# A nanobody against a CoA-binding domain-containing protein

The target was a CoA-binding domain-containing protein.

Target sequence: MMKNKKTLLLGATTKTDRYAFRAINALTQKGHTVIAIGQNAGEVAGVKIHTKAIPVKNIDTVTLYLNPTRQRDYYNYIIEAQPKRVIFNPGTENPELYQLLELNNIEAEVACTLVLLATNQY

Starting nanobody, numbered sequentially along the chain: QVQLQESGGGLVQAGGSLRLSCAASGFTSSIDYAGWYRQAPGKEREFVALIFWNGMTSYADSVKGRFTISRDNAKNTVYLQMNSLKPEDTAVYYCARADLDGQPLELYWGQGTQVTVSS

Co-folded model of the target and the binder:
């Protein structure tokens, strides 16, 4: 079992062909606690999808499944969560947010969450 | 059947350069994900560099500024240019390719190429 890295996943969905859906399953299977926020309520692998930014604490990692435009609604939420890192999955790269993270001493990691899990690099 | 073969490893003096290649066969789509990993004796395999389908790259802190990942889609080949090599870069280097749309995710590994950096 990997060390539990409590994960805030933004852009959650119940659509089974989406990377975010697959990531919630993979994270949970690897023993990570997941807080999921998305546009539509639902549940994936026992993880409830919240439709509003709920209060969070002790977040190790934020993983993004939102395009840069949608990320703008979450800048303050991400900074206030004070994660050790934010993972930018393919298609979510956002230099504007990289700068905000750097100013707040939060690591920006360009990676694929699924590949990190599959390679034991999460 | 996807097969990956690394080449370009060898013995090099500290401060020198090597270029690793990772050629794929049986892979019918463009490169979604390619990565380089390395494993020194007695250590766990560690990430070195990645490149995505959209051309975005990322590097381990220990190699930033010294290593460059690139690709040639026409040759179905991924490269790792390693400059300013240090003895701590000594390891077996593995390339990995992934089909990100696969369910489950399909991750393929090469057999590795030895890089040895002498002081």
């Amino acid at each position: 079992m990997m060390k539990n890295k409590k994960t805030l996943l933004l852009g959650a969905t119940t659509k089974t062909d989406r990377y975010a859906f697959r990531a919630i399953n993979a994270l949970t299977q690897k023993g990570h606690t997941v807080i999921a926020i998305g546009q539509n309520a639902g549940e994936v692998a026992g993880v409830k999808i919240h439709t509003k930014a709920i209060p969070v604490k002790n977040i190790d990692t934020v993983t993004l499944y939102l395009n840069p435009t949608r990320q703008r609604d979450y800048y303050n939420y991400i900074i206030e969560a004070q994660p050790k890192r934010v993972i930018f999955n393919p298609g979510t790269e956002n230099p504007e947010l990289y700068q905000l993270l750097e100013l707040n001493n939060i690591e920006a990691e360009v990676a694929c969450t699924l590949v990190l899990l599959a390679t034991n690099q999460y | 059947q996807v097969q990956l073969q690394e080449s370009g490893g060898g013995l090099v003096q500290a401060g020198g350069s090597l270029r690793l290649s990772c050629a794929a066969s049986g892979f019918t789509s463009s490169i979604d994900y390619a990565g380089w990993y390395r494993q020194a004796p007695g250590k766990e395999r560690e990430f070195v560099a990645l490149i995505f389908w959209n051309g975005m790259t990322s590097y381990a802190d220990s190699v930033k500024g010294r290593f460059t990942i690139s690709r040639d889609n026409a040759k179905n080949t991924v490269y790792l240019q390693m400059n300013s090599l240090k003895p701590e870069d000594t390891a077996v280097y593995y390339c990995a390719r992934a089909d990100l749309d696969g369910q489950p995710l399909e991750l393929y590994w090469g057999q590795g190429t030895q890089v040895t950096v002498s002081s």

Every structure and every effect on binding here was computed by a predictive model, and none was measured.

## CDR2, CDR3 and the target's loops and helices

In round 1, introducing M56V into the binder greatly improved predicted binding. Met56, in CDR2, had rested against Glu93 in a target loop, and valine kept that contact, while the binder's Asn54 lost its hydrogen bond to Glu93. A short, branched side chain may have been easier to hold in place than a flexible methionine, but the contacts alone did not explain the gain. This variant became the parent sequence, the best design so far and the basis for further mutations.

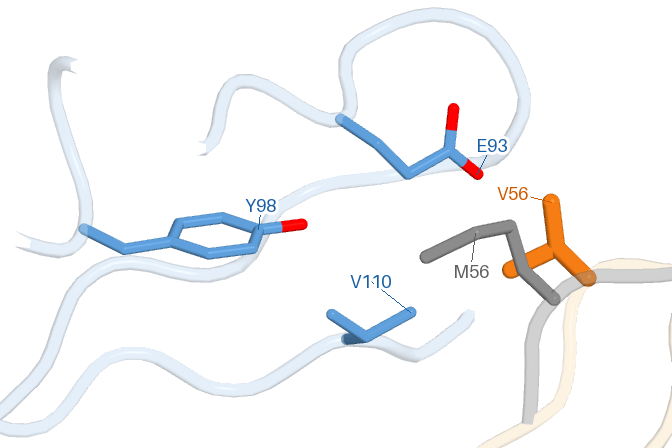
M56V beside target Glu93, Tyr98 and Val110, with the old side chain in gray, the new one in orange and target residues in blue. Dashes in these pictures mark polar contacts in a single prediction; the text follows the consensus of the predictions, so the two can differ.

Set against that parent sequence, F52R in round 2 was predicted to underperform badly. Phe52 of CDR2 had lain against the target's Pro90, Ala111 and Cys112, and with arginine there the model could not place the binder reliably. That largely nonpolar patch probably offered little to compensate for burying a charge.

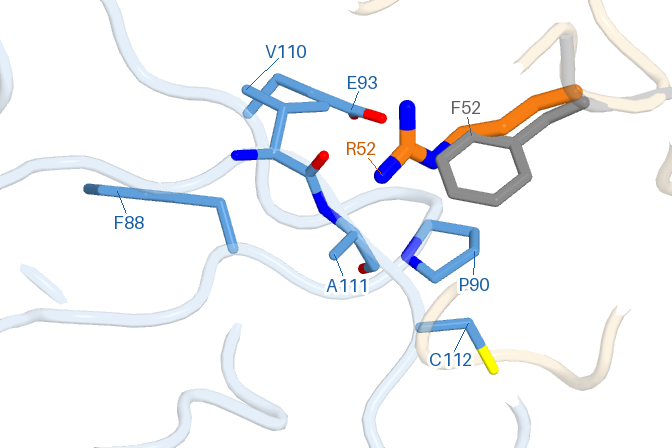
F52R laid onto the earlier design's pose, near target Pro90, Ala111 and Cys112.

With L107V in round 3, predicted binding rose sharply. Leu107 of CDR3 had touched Ala118 and Thr119 on a target helix, whereas valine touched only Thr119. So a design could give up a contact and still improve, perhaps because the shorter side chain fitted more comfortably against the helix. L107V joined M56V in the parent sequence.

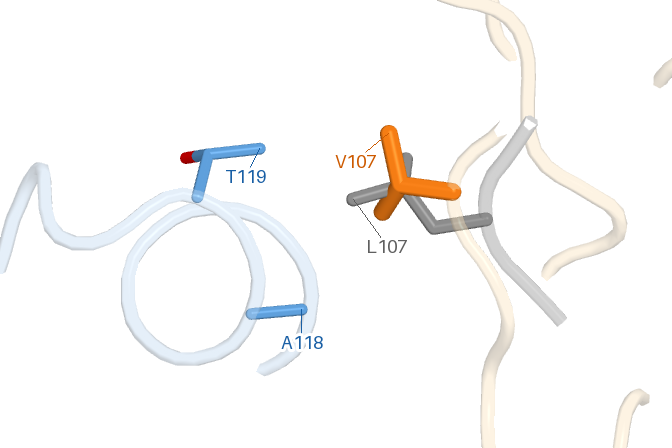
L107V beside target Ala118 and Thr119.

Round 4 introduced W53M/D101W, which severely impaired modelled binding. In CDR2, methionine lost the contact that Trp53 had made with target Pro90. In CDR3, Asp101 had hydrogen-bonded to target Tyr19, and tryptophan leaned on that ring instead. Either mutation, or both, could have caused the loss.

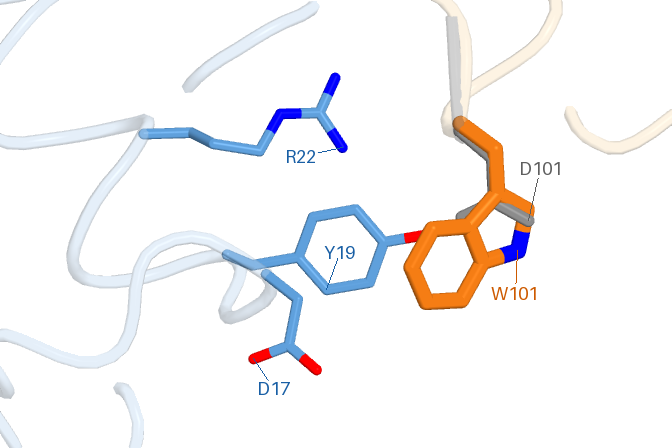
D101W near target Asp17, Tyr19 and Arg22.

In round 5, W53G roughly matched the parent sequence in predicted binding. Glycine gave up the contact with target Pro90 along with the whole side chain, which suggested that Trp53 contributed little and shifted suspicion for the previous result toward D101W. The parent sequence kept its tryptophan.

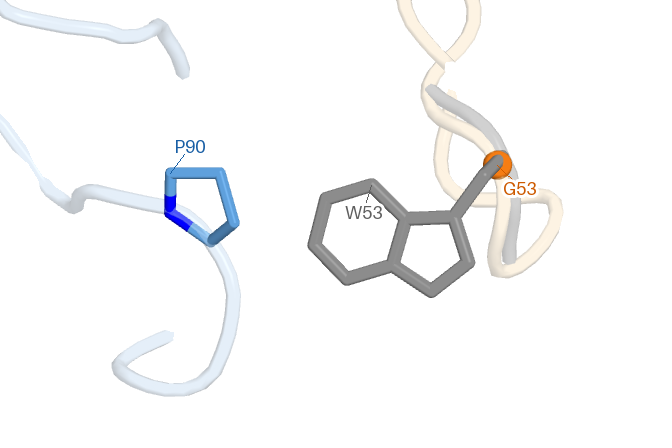
W53G beside target Pro90.

## The target strand at Val110

Given V56P/S58I in round 6, computed binding dropped steeply. The binder's Val56 had touched target Glu93, and Ser58 had sat against target Val110, hydrogen-bonding to its backbone. The variant had no dependable binding pose. Isoleucine lacks serine's hydroxyl, and proline could have distorted CDR2, but their effects were not separated.

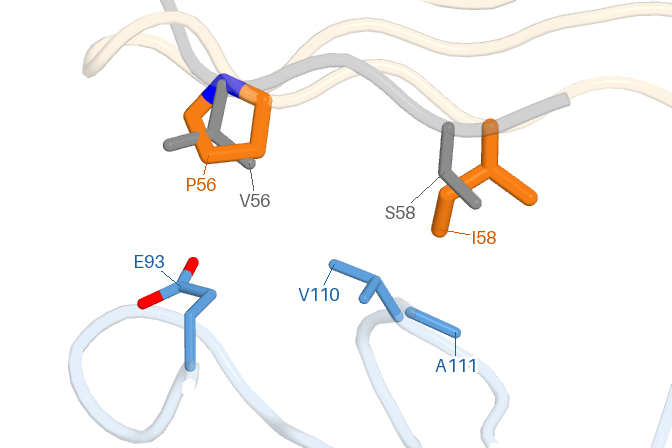
V56P/S58I near target Glu93, Val110 and Ala111.

Placing L50W in the binder in round 7 strongly impaired predicted binding. Leu50 of CDR2 had contacted target Ala111. Tryptophan kept that contact, reached target Leu116 and added a hydrogen bond to the backbone of target Val110. Why would that be worse? The contacts did not say, although fitting in so large a ring may have strained its surroundings.

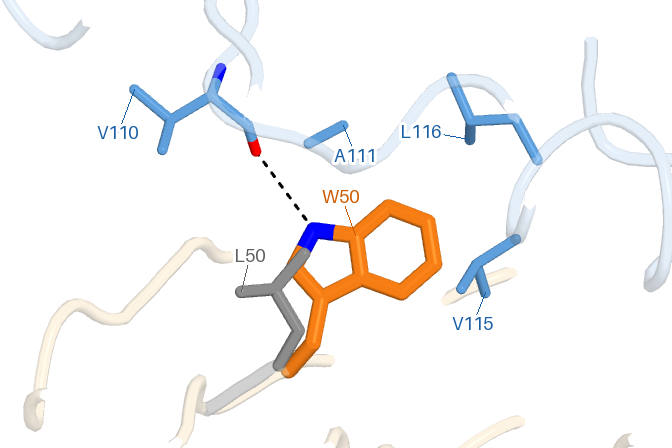
L50W among target Val110, Ala111, Val115 and Leu116.

## The target helix at Leu114 and Val115

In round 8, G102M/L105D fell far short of the parent sequence in the predictions. Met102 preserved the backbone hydrogen bond that glycine had made to target Arg22. Leu105, however, had nestled against target Leu114, and aspartate only grazed target Ala118.

The rest of CDR3 shifted too: Pro104 moved against target Leu114, the backbone hydrogen bond of Leu100 switched from target Arg22 to Tyr19, and Asp101 lost its own bond to Tyr19. A charge beside a hydrophobic helix face was a plausible cause, though L105D was never tested alone.

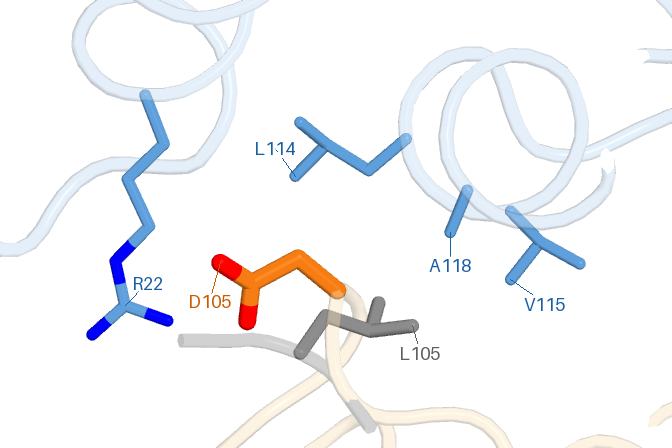
L105D near target Arg22, Leu114, Val115 and Ala118.

With L105Y/V107R in round 9, expected binding plunged. The binder's Leu105 and Val107 had met target Leu114 and Thr119, respectively, and with larger, more polar replacements the model found no convincing arrangement of the complex. Either might have crowded the helix.

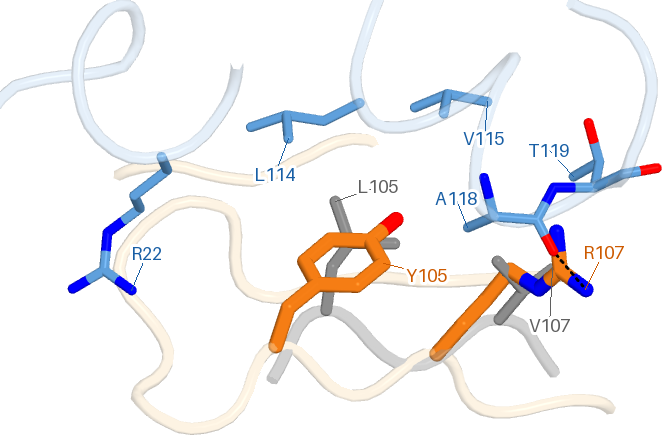
L105Y/V107R near target Leu114, Val115, Ala118 and Thr119.

Introduced alone in round 10, L105Y greatly weakened predicted binding. Where leucine had fitted against target Leu114, tyrosine again left the binder's placement uncertain, so this mutation was damaging even without Arg107. Taken with the aspartate variant, it suggested that position 105 needed a nonpolar side chain of moderate size.

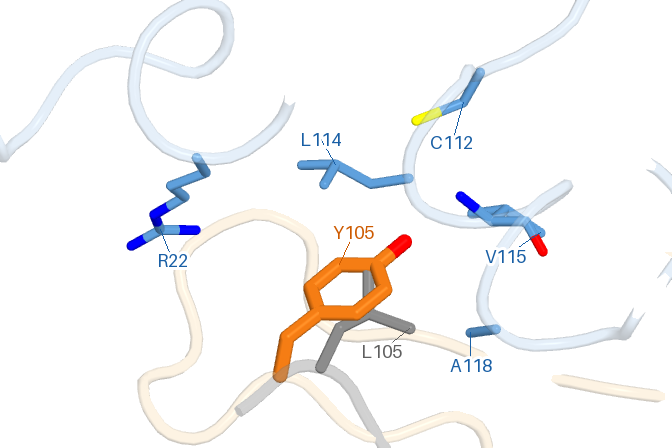
L105Y near target Arg22, Cys112, Leu114 and Val115.

In round 11, Y33T was predicted to underperform the parent sequence. Threonine in CDR1 still touched target Val115, as Tyr33 had, but the binder's Leu50 lost its contact with target Ala111. The tyrosine ring may therefore have helped to seat the neighbouring part of the interface.

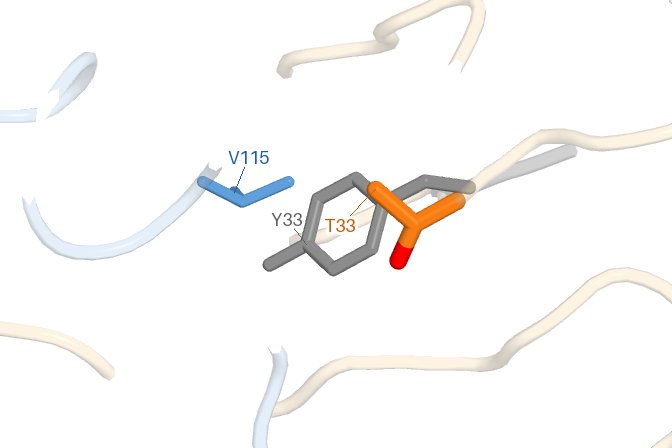
Y33T beside target Val115.

## Around the target's Tyr19, Arg22 and Ala111

Given W53L/D101W in round 12, modelled binding dropped. Leucine did not maintain the contact of Trp53 with target Pro90, and Trp101 traded aspartate's hydrogen bond to target Tyr19 for glancing contact with Tyr19 and Arg22. Both variants carrying D101W had now lost ground, this one less severely, while W53G had been tolerated. That pointed to bulk at position 101 without proving it.

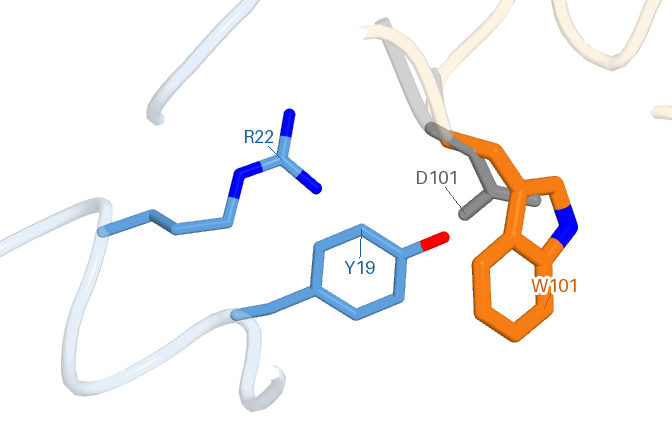
D101W beside target Tyr19 and Arg22.

In round 13, introducing D101E had essentially no effect on predicted binding. The longer glutamate lost the hydrogen bond to target Tyr19 and merely brushed that residue and Arg22. The bond thus seemed dispensable, at least when a negative charge remained near the arginine. Asp101 stayed in the parent sequence.

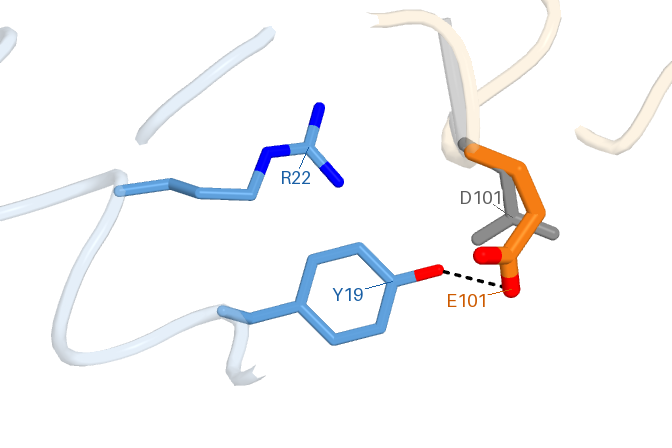
D101E beside target Tyr19 and Arg22.

In round 14, L50I trailed the parent sequence by a wide margin in computed binding. Leucine had sat against target Ala111, but isoleucine only skimmed Ala111 and Val110. In the binder's framework, Tyr37 also lost contact with target Thr119, and Phe47 lost its backbone hydrogen bond to target Gln121. Leucine and isoleucine are isomers, so shape appeared to matter here: branching nearer the backbone may have changed how the whole binder sat.

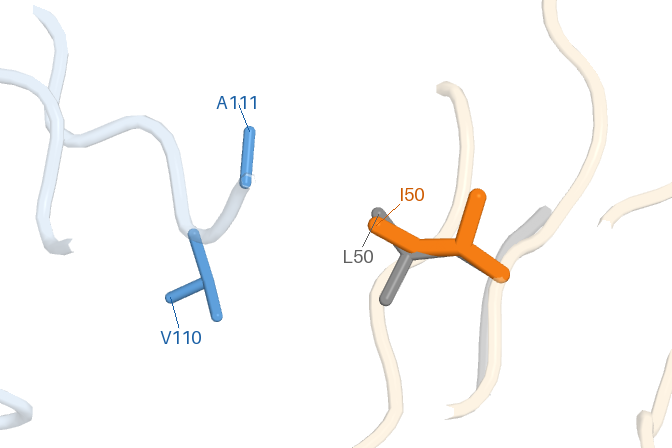
L50I beside target Val110 and Ala111.

With L100W in round 15, predicted binding fell heavily. Leu100 of CDR3 had made a backbone hydrogen bond to target Arg22, and the tryptophan variant could not be positioned with any certainty. A backbone bond can in principle survive a side-chain change, so the likelier problem was a lack of room for the ring.

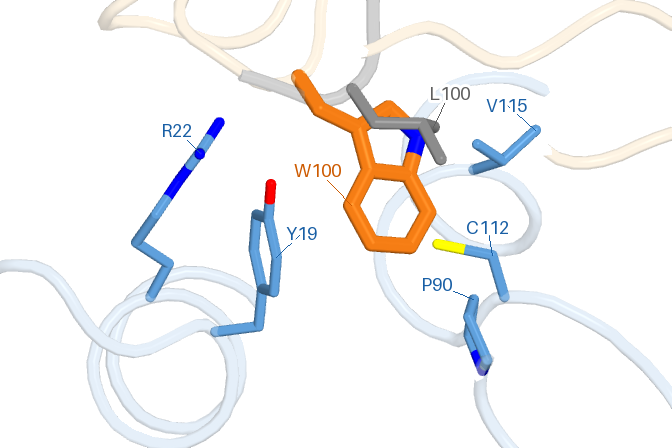
L100W among target Tyr19, Arg22, Pro90, Cys112 and Val115.

Round 16 brought in Y33F/F52I, which badly impaired modelled binding. The binder's Tyr33 had covered target Val115, and Phe52 the patch of Pro90, Ala111 and Cys112. No trustworthy pose emerged for the variant. Losing the flat ring at position 52 would fit the F52R result, but the missing hydroxyl at position 33 could also have mattered.

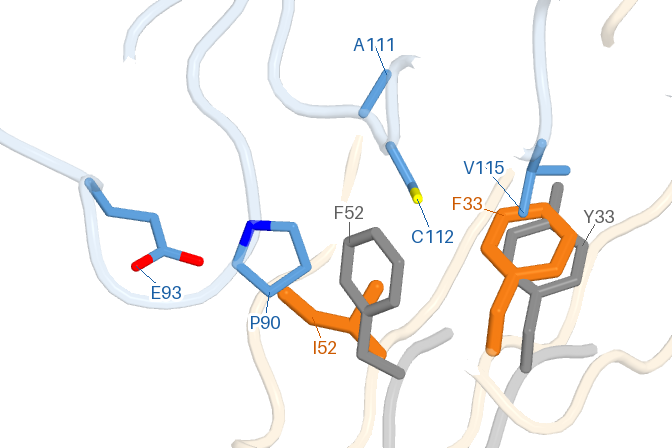
Y33F/F52I near target Pro90, Ala111, Cys112 and Val115.

In round 17, I31N/W53F was predicted to outperform the parent sequence. Ile31 of CDR1 had made no lasting contact with the target, whereas asparagine hydrogen-bonded to target Tyr19. Phe53 did not retain tryptophan's contact with target Pro90. The new polar partner for Tyr19 was an appealing explanation, though neither mutation was tested alone. Both were carried forward.

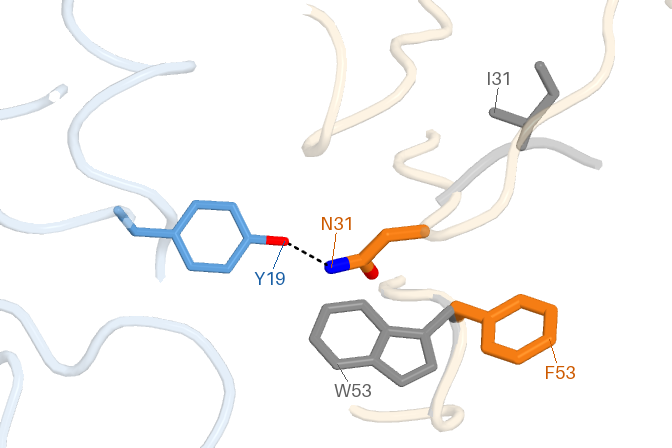
I31N/W53F with target Tyr19, the old binder laid onto the new pose.

## The whole interface

The best design overall carried I31N/W53F/M56V/L107V. Its interface was modelled with confidence, and its predicted binding was far better than that of the starting nanobody.

Final sequence: QVQLQESGGGLVQAGGSLRLSCAASGFTSSNDYAGWYRQAPGKEREFVALIFFNGVTSYADSVKGRFTISRDNAKNTVYLQMNSLKPEDTAVYYCARADLDGQPLEVYWGQGTQVTVSS

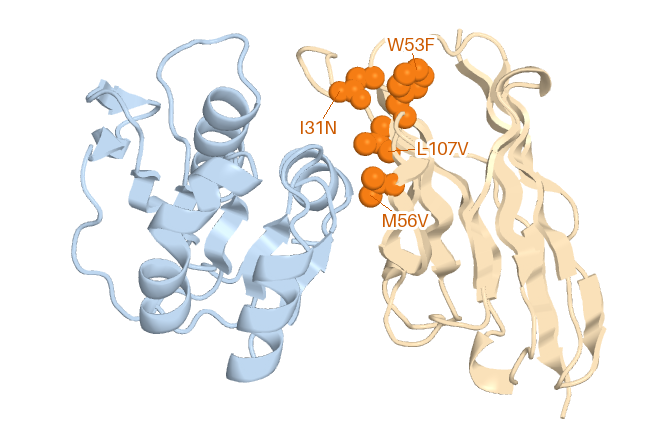
The whole final complex, with the target in pale blue, the binder in pale orange and the side chains that differ from the start as orange spheres.

So what did this target want from a binder? The predictions favored a closely fitted hydrophobic core: an aromatic Phe52 on the target's Pro90, Ala111 and Cys112, Leu50 on target Ala111, Tyr33 on target Val115, and Leu105 on target Leu114. Beside that core, they preferred compact valines at binder positions 56 and 107, facing target Glu93 and Thr119.

The favored design surrounded these with hydrogen bonds. The binder's Asn31 and Asp101 engaged target Tyr19, Ser58 reached the backbone of target Val110, and the backbones of Leu100 and Gly102 held target Arg22. Framework residues Tyr37, Arg45, Phe47 and Trp109 lay along the target's Thr119 and Gln121, though none of them was mutated. There was some freedom at binder position 53, which could do without a side chain, and at 101, where either acidic residue served.

The predictions argued against a positive charge at binder position 52, large rings at 50, 100 and 105, isoleucine at 50, and shrinking Tyr33 to threonine. Less directly, they also disfavored a charge at 105 and tryptophan at 101. Overall, they favored side chains that suited the local shape and polarity over those that simply touched more of the target.